The target is a DUF504 domain-containing protein from the DPANN group, or possibly one domain of it.

Target sequence: MISIKDLLSRIRWDKNLNSEDYALYYFDRISKTLKKIRCSDIERVEGNFIIIKQQGKEISIPLHRIRRVEEEGVIVWQR

Starting nanobody, numbered sequentially along the chain: QVQLQESGGGLVQPGGSLRLSCAASGTTFEGNVVGWYRQAPGKERELVASIFSDGVLSYAESVEGRFTISRDNVKNTLYLQMNSLKPEDTAMYYCRDYVYKSWGQGTQVTVSS

Structure prediction before any mutation:
């Protein structure tokens, strides 16, 4: 299985793929639920974190909390 | 206009093998991201295996070691070799070309004794 880091790099940079078609789901320990992030909202990947920008603020999410990635609602990666 | 046609499904006993094919017209699989998906009754459609633009292969954990994705660029055909089939592999199997976001109509695989 391809690593989440490698998959996200391909989603962001492969010309055959459009990041607007992809969503990821990470586990939020406070709500104990999966939270959805659009891959097009990823500002950058730094080390083992993704950085997203929401309402003018940067939010850091560890790669190991990502549980699932979908392309237009269809699961394309999960752990 | 992209058209994808799956074939090779059928009824097979546990432990058996099947080879699925997907013929394409209106697109060229070489250089595209392509993959196989499946959908069992009452479940969401899920990725089984893919080939990325650079030829790297990826498999769902549930099929790794049993299934092999391949592509014949001369025939413009995508394959899925399924070995050691289990009842939980029962599903409609679809091929997809990610560049054109195209789906085939599917081929049914049923694994039952």
């Amino acid at each position: 299985m391809i690593s989440i880091k490698d998959l996200l790099s391909r989603i962001r940079w492969d010309k055959n793929l459009n990041s607007e078609d992809y969503a990821l789901y990470y586990f939020d320990r406070i709500s104990k639920t999966l939270k959805k992030i659009r891959c097009s909202d990823i500002e950058r990947v730094e080390g083992n974190f993704i950085i997203i920008k929401q309402q003018g603020k940067e939010i850091s999410i560890p790669l190991h909390r990502i549980r699932r990635v979908e392309e237009e609602g269809v699961i394309v990666w999960q752990r | 206009q992209v058209q994808l046609q799956e074939s090779g499904g059928g009824l097979v006993q546990p432990g058996g093998s099947l080879r699925l094919s997907c013929a394409a017209s209106g697109t060229t699989f070489e250089g595209n991201v392509v993959g196989w998906y499946r959908q069992a009754p009452g479940k969401e459609r899920e990725l089984v295996a893919s080939i990325f633009s650079d030829g790297v292969l990826s498999y769902a954990e549930s099929v790794e070691g049993r299934f092999t994705i391949s592509r014949d660029n001369v025939k413009n055909t995508l394959y899925l070799q399924m070995n050691s089939l289990k009842p939980e592999d029962t599903a409609m199997y679809y091929c997809r070309d990610y560049v054109y976001k195209s789906w085939g109509q599917g081929t049914q695989v049923t694994v039952s004794s």

All structures and binding outcomes here are computed predictions, not measurements.

How is the S53E/R96I/Y98W variant predicted to bind compared with the parent sequence, the best design so far?

Result: Much more weakly. In the parent, binder Ser53 in CDR2 hydrogen-bonds to target Asp14 and Asn16. In CDR3, Arg96 forms salt bridges with target Glu71 and Glu72, and Tyr98 packs against target Leu17. The variant has no reliable pose, but isoleucine cannot form salt bridges, which may contribute.

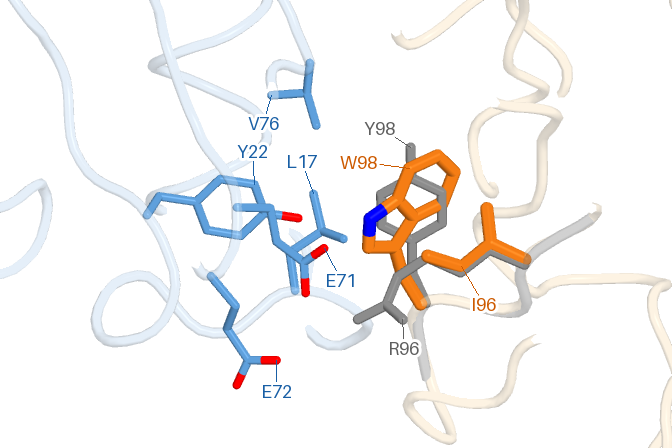
Y98W and R96I are overlaid on the parent's pose near target Leu17, Glu71 and Glu72, with old side chains gray, new ones orange and target residues blue. Each close-up shows one of several predicted models, with close polar atoms joined by dashes; the text counts only contacts that most of the models share.

What does N32R/F52L/L57A/S58N do to predicted affinity?

Result: It reduces it sharply, leaving the binding geometry uncertain. Binder Asn32 in CDR1 only grazes target Asn16, and Leu57 in CDR2 has no steady partner. Also in CDR2, Phe52 packs against target Ile2, Leu7 and Arg10, while Ser58 hydrogen-bonds to the Ile2 backbone. Losing the aromatic ring is a plausible cost, though not an isolated one.

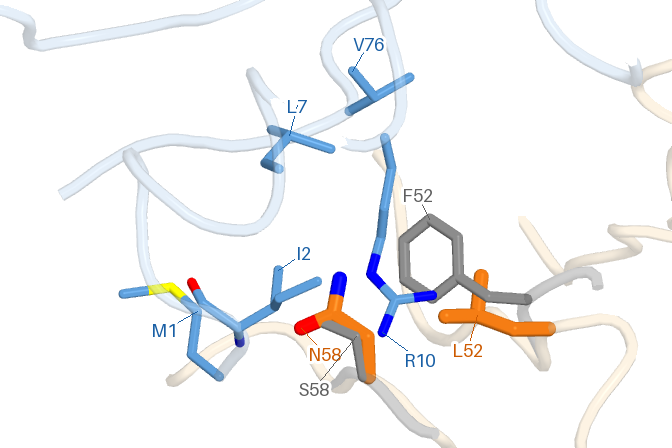
F52L and S58N are laid onto the parent's pose beside target Ile2, Leu7 and Arg10.

Consider V34I/V56S/Y98F/V99I. Does it raise, lower or preserve predicted binding?

Result: It lowers it. Binder Val34 in CDR1 makes no lasting contact, whereas Val56 in CDR2 rests on target Arg10, and Tyr98 and Val99 in CDR3 rest on target Leu17 and Asn16. Serine offers less nonpolar surface than valine, but without a dependable pose the cause stays open.

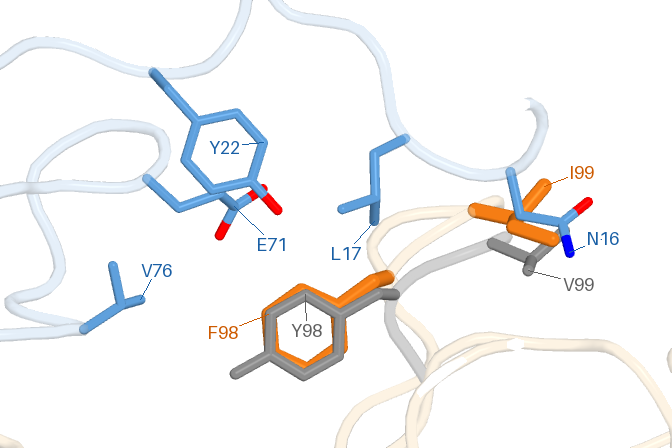
Y98F and V99I appear with target Asn16, Leu17 and Tyr22.

Rank V56L against the parent sequence: which is predicted to bind more strongly?

Result: Neither; they look equivalent. Binder Val56 packs against target Arg10, while the longer leucine meets target Ile2. Elsewhere, Phe52 gains target Leu17, Tyr98 gains target Glu71, and Ser53 adds a backbone hydrogen bond with target Asp14. These contacts bring no net benefit, and valine stays.

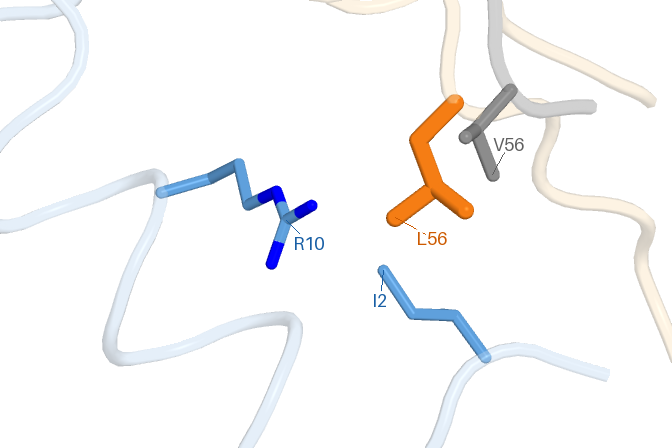
V56L is shown with target Ile2 and Arg10.

Characterise the predicted binding outcome of S53N/Y98F/K101R.

Result: Impaired binding, with no trustworthy pose. The mutations enlarge the hydrogen-bonding binder Ser53, remove the Tyr98 hydroxyl and replace CDR3 Lys101, which forms salt bridges with target Asp21 and Glu72. Arginine keeps the charge, so even conservative mutations can be costly together.

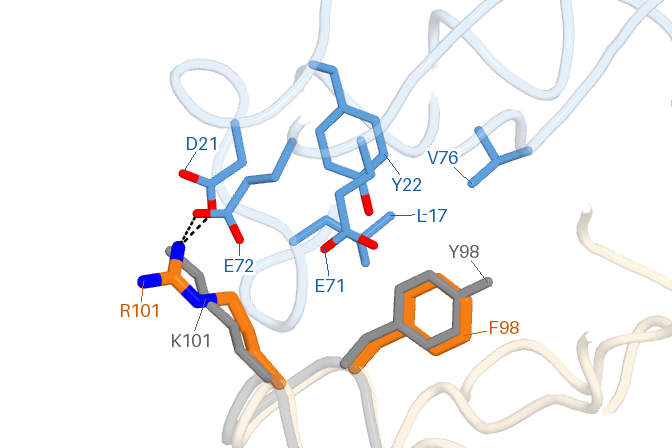
Y98F and K101R are drawn near target Leu17, Asp21 and Glu72.

Describe how the L57I/S58N/V99L variant is expected to bind compared with the parent sequence.

Result: More tightly, and it becomes the new parent. Binder Asn58 keeps serine's packing and backbone hydrogen bond with target Ile2, which Ile57 now brushes. Leu99 touches target Asn16 less than valine does. Phe52 gains target Leu17, Lys101 packs against target Glu72, and framework Arg45 leaves target Val74. Framework Glu44 no longer sits near target Glu70, which may relieve repulsion, but no single mutation can take the credit.

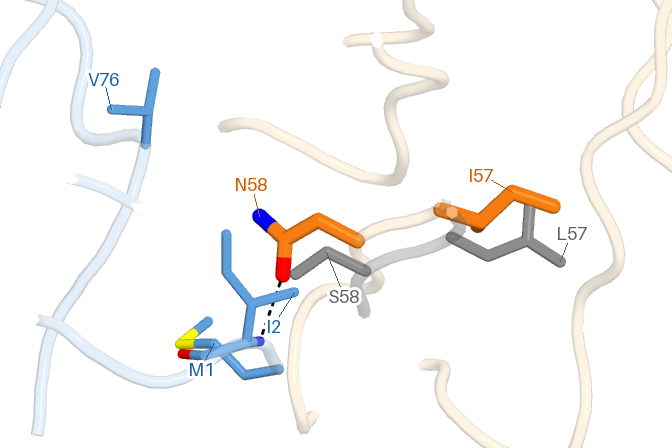
S58N and L57I are shown beside target Met1, Ile2 and Val76.

What happens to predicted affinity with S53E?

Result: It falls, and no clear pose emerges. Binder Ser53 hydrogen-bonds to target Asp14 and Asn16. Glutamate is longer and brings negative charge toward Asp14, a combination this particular parent apparently accommodates poorly.

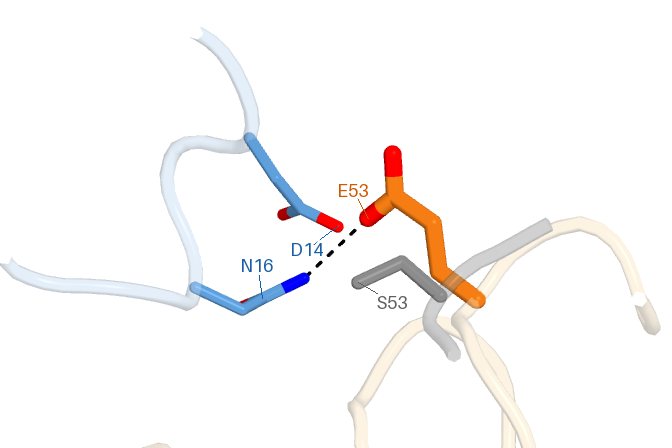
S53E appears with target Asp14 and Asn16.

Does N32P/V33I/N58D/Y98D raise, lower or preserve predicted binding?

Result: It lowers it greatly, and the pose is unresolved. Binder Val33 in CDR1 and Tyr98 both pack against target Leu17, a nonpolar partner ill suited to aspartate. Proline may also distort CDR1, and Asp58 lacks the side-chain hydrogen-bond donor that Asn58 can offer the target Ile2 backbone. Any of these could matter.

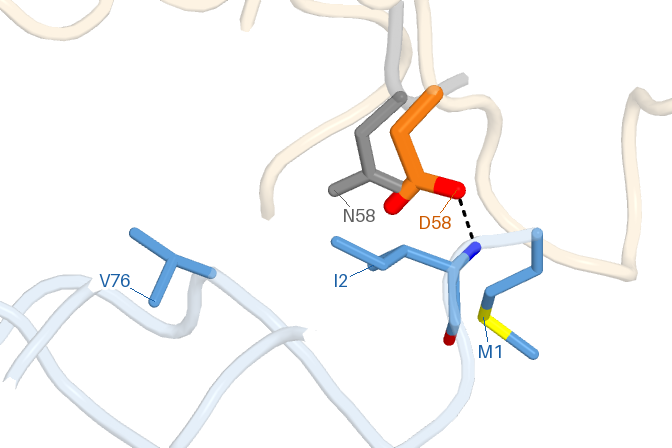
N58D is drawn near target Met1, Ile2 and Val76.

Which is expected to bind more strongly, D54M/Y59I/Y98F or the parent sequence?

Result: The parent. In CDR2, binder Asp54 forms a salt bridge with target Arg10, and Tyr59 just reaches target Met1. The variant cannot be placed with confidence. Neutral methionine forfeits the charge pairing, although Y98F, now present in three weaker variants, is also a suspect.

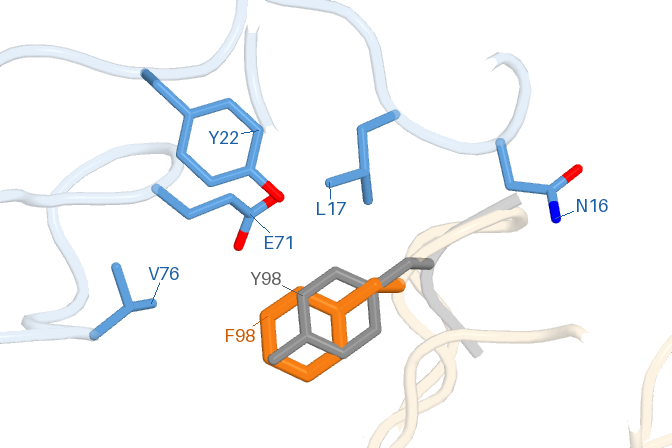
Y98F is shown among target Leu17, Tyr22 and Glu71.

What binding outcome is predicted for G31D/F52L/Y59K/Y98K?

Result: Severely impaired binding, without a settled pose. Binder Gly31 in CDR1 and Tyr59 lie at the fringe, by target Asn16 and Met1. Phe52 and Tyr98 both pack against target Leu17, so removing both rings seems the likelier cost.

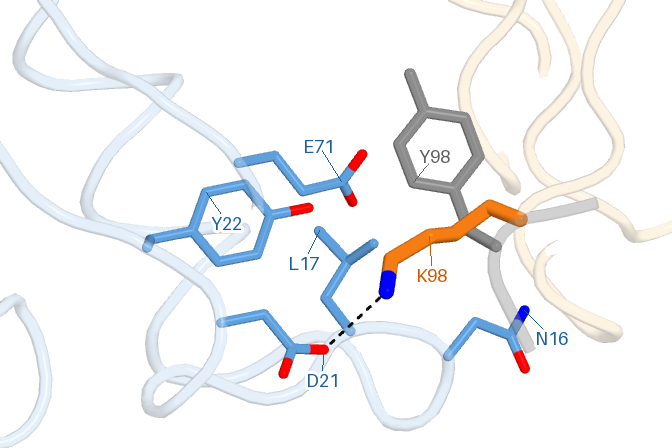
Y98K appears with target Leu17, Asp21 and Glu71.

How does the modelled binding of S53N/Y98L/K101Y compare with that of the parent sequence?

Result: It is far weaker, and the new contacts are unknown. Tyrosine cannot reproduce the salt bridges from binder Lys101 to target Asp21 and Glu72. That loss may compound the changes to the Ser53 hydrogen bonds and the Tyr98 packing.

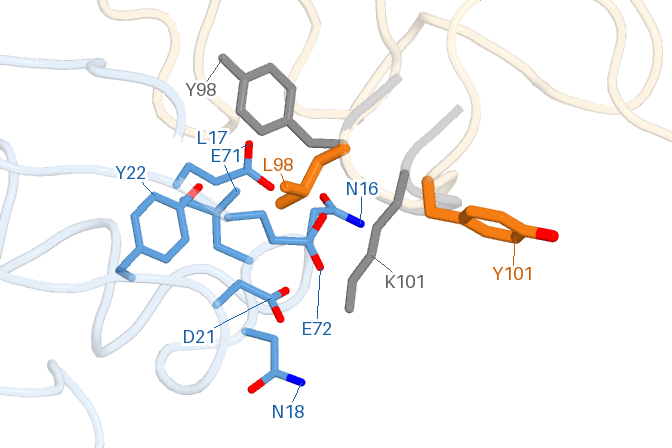
Y98L and K101Y are superimposed on the parent's pose near target Leu17, Asp21 and Glu72.

What does S53N/N58I/Y98H do to expected affinity?

Result: It reduces it substantially. The isoleucine side chain cannot hydrogen-bond to the target Ile2 backbone as binder Asn58 does, and histidine offers target Leu17 a smaller, more polar ring. With Ser53 also changed and no credible pose, these remain guesses.

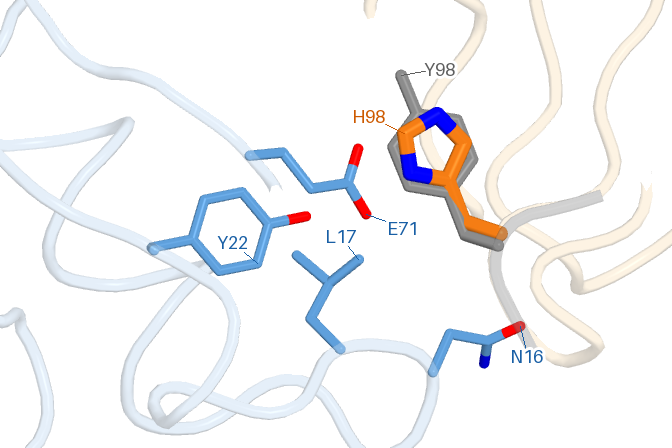
Y98H is drawn with target Asn16, Leu17 and Tyr22.

Consider F52W. Is binding predicted to rise, fall or hold?

Result: It falls. Binder Phe52 fits against target Ile2, Leu7, Arg10 and Leu17. Tryptophan yields no convincing pose, suggesting that its double ring is too bulky for this site.

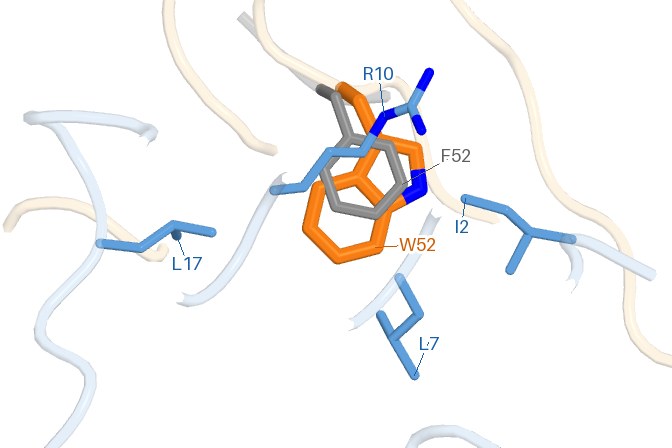
F52W is shown with target Ile2, Leu7, Arg10 and Leu17.

Rank F52Y against the parent sequence for predicted binding.

Result: They look about equal, and phenylalanine stays. Binder Tyr52 keeps the packing against target Arg10 and Leu17 but loses Ile2 and Leu7. A six-membered ring on the first two residues may be what matters most.

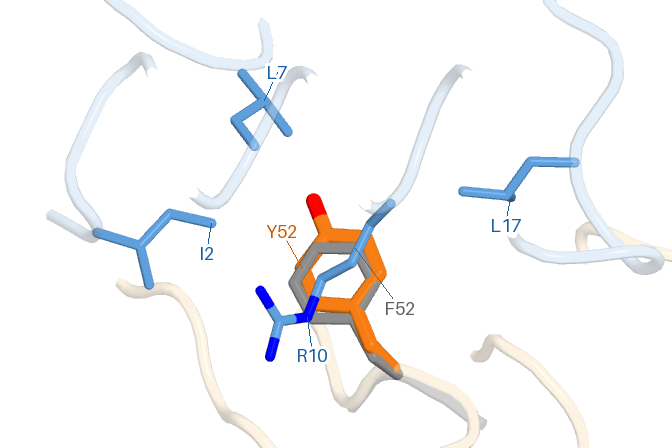
F52Y appears beside target Ile2, Leu7, Arg10 and Leu17.

Characterise the computed binding outcome of G31D.

Result: Essentially unchanged binding, so the mutation is not kept. Like glycine, binder Asp31 only skims target Asn16, and probably points into solvent. This suggests that the other mutations explain the loss with G31D/F52L/Y59K/Y98K.

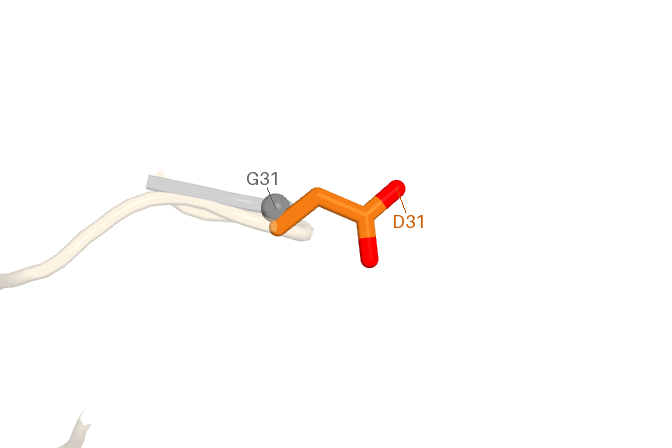
G31D is shown with no target residue close enough to draw.

Describe the predicted binding of D54P/Y59M/R96A/Y98R relative to the parent sequence.

Result: It is much weaker, with no dependable pose. Proline and alanine cannot keep the salt bridges from binder Asp54 to target Arg10 and from Arg96 to target Glu71 and Glu72. Arginine at position 98 evidently does not compensate, and it also costs the ring against target Leu17.

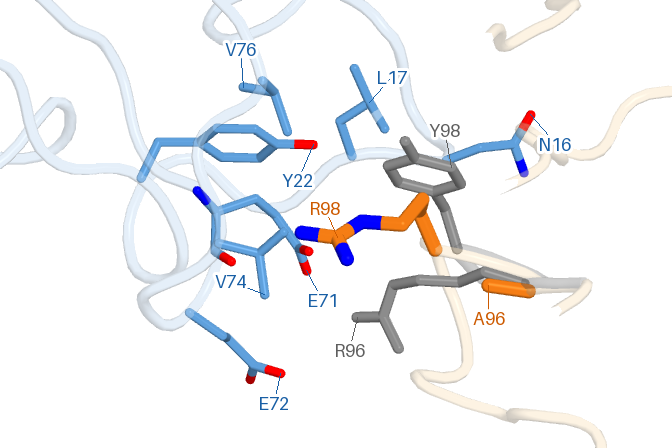
Y98R and R96A are overlaid on the parent's pose near target Leu17, Glu71 and Glu72.

How does G31N/F52S/D54G/N58W affect predicted affinity?

Result: It reduces it steeply, and the pose is in doubt. Target Arg10 stands to lose both the ring of binder Phe52 and the charge of Asp54. Tryptophan may also crowd target Ile2, where the compact Asn58 fits. The individual costs cannot be separated.

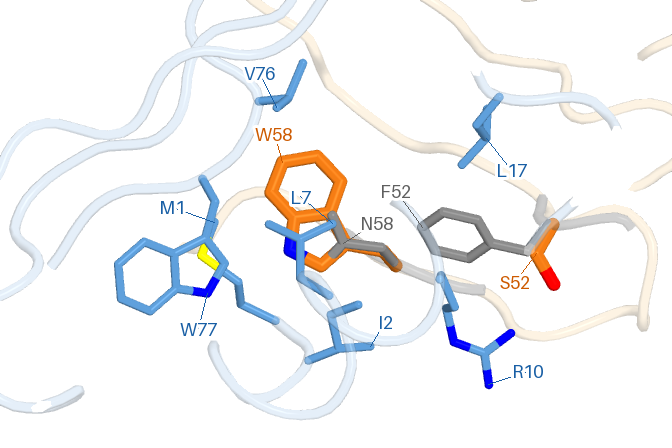
N58W and F52S are laid onto the parent's pose near target Ile2, Arg10 and Val76.

Consider V33S. Does it raise, lower or preserve modelled binding?

Result: It raises it greatly, and the variant becomes the parent. Binder Val33 packs against target Leu17, whereas serine hydrogen-bonds to target Asp14, packs against Asn16 and forms a backbone hydrogen bond with it. Neighbouring Asn32 now hydrogen-bonds to target Asn16, and Gly31 makes a backbone hydrogen bond with target Lys15.

A small hydroxyl-bearing residue apparently lets CDR1 settle against this polar loop. That seems to outweigh the lost contacts of binder Phe52 with target Ile2, framework Tyr37 with target Val76, and framework Leu47 with the target Ile75 backbone.

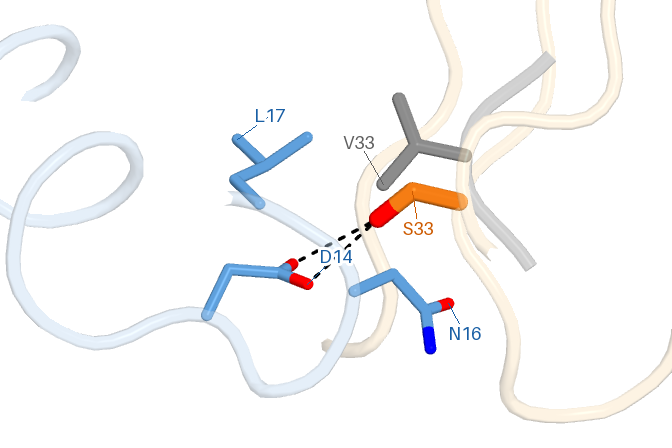
V33S is drawn with target Asp14, Asn16 and Leu17.

Which is predicted to bind more strongly, N32R/V34M/S53E/Y100T or the parent sequence?

Result: The variant, and all four mutations are kept. Binder Glu53 gives up serine's side-chain hydrogen bonds to target Asp14 and Asn16. It retains the backbone bond with Asp14, packs against Asp14 and Lys15, and hydrogen-bonds to the Lys15 backbone, despite the like charge on Asp14. Arg32 loses asparagine's hydrogen bond to target Asn16, and Gly31 loses its bond to Lys15. Positions 34 and 100 make no steady contact before or after.

Binder Ser33 and Leu99 each gain a hydrogen bond with target Asn16, and Val56 gains target Ile2. Since S53E alone weakens predicted binding in an earlier parent, its effect may depend on Ser33 or the accompanying mutations.

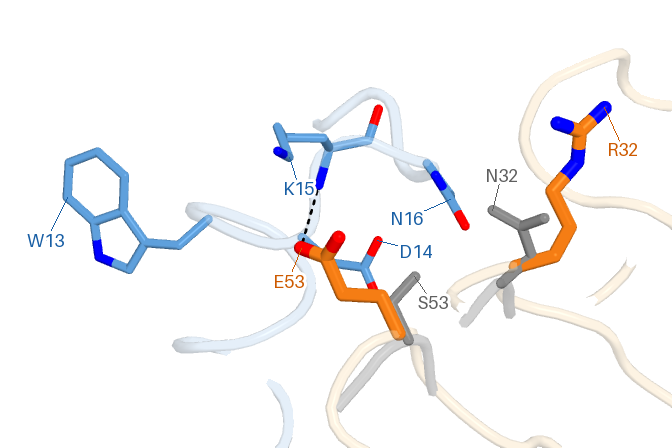
S53E and N32R appear with target Trp13, Asp14, Lys15 and Asn16.

This last variant is the best overall and is predicted, with a confident interface, to bind far more strongly than the starting nanobody. It carries N32R/V33S/V34M/S53E/L57I/S58N/V99L/Y100T.

Final sequence: QVQLQESGGGLVQPGGSLRLSCAASGTTFEGRSMGWYRQAPGKERELVASIFEDGVINYAESVEGRFTISRDNVKNTLYLQMNSLKPEDTAMYYCRDYLTKSWGQGTQVTVSS

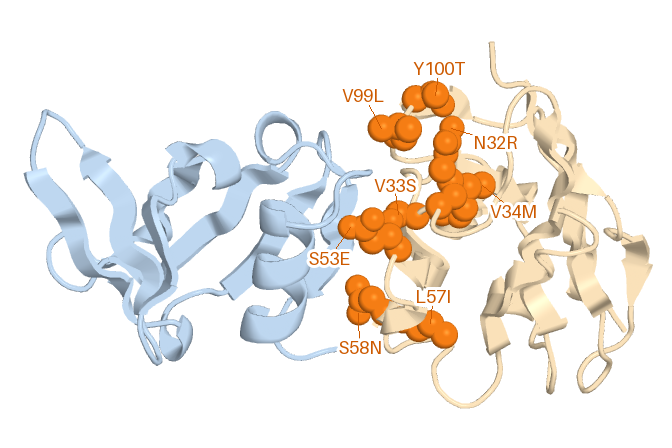
The final complex shows the target in pale blue, the binder in pale orange and the side chains that differ from the start as orange spheres.

The predictions favor hydrogen bonds to the target loop from Asp14 to Asn16, most clearly through a serine at binder position 33, supported by residue 53 and the backbone of Leu99. They favor phenylalanine or tyrosine at binder position 52, against target Arg10 and Leu17. Near target Ile2, they accept valine or leucine at binder position 56 and a compact hydrogen-bonding residue such as asparagine at 58. Framework Tyr37 and Leu47 cover target Val74 and Val76.

They also favor keeping complementary charges: binder Asp54 for target Arg10, Arg96 for target Glu71 and Glu72, and Lys101 for target Asp21 and Glu72. Every variant replacing one of these, or Tyr98 against target Leu17, fares worse, though none of those mutations is tested alone. The predictions argue against tryptophan at binder position 52, against giving up the rings at 52 and 98, and against assuming that glutamate at 53 suits every parent.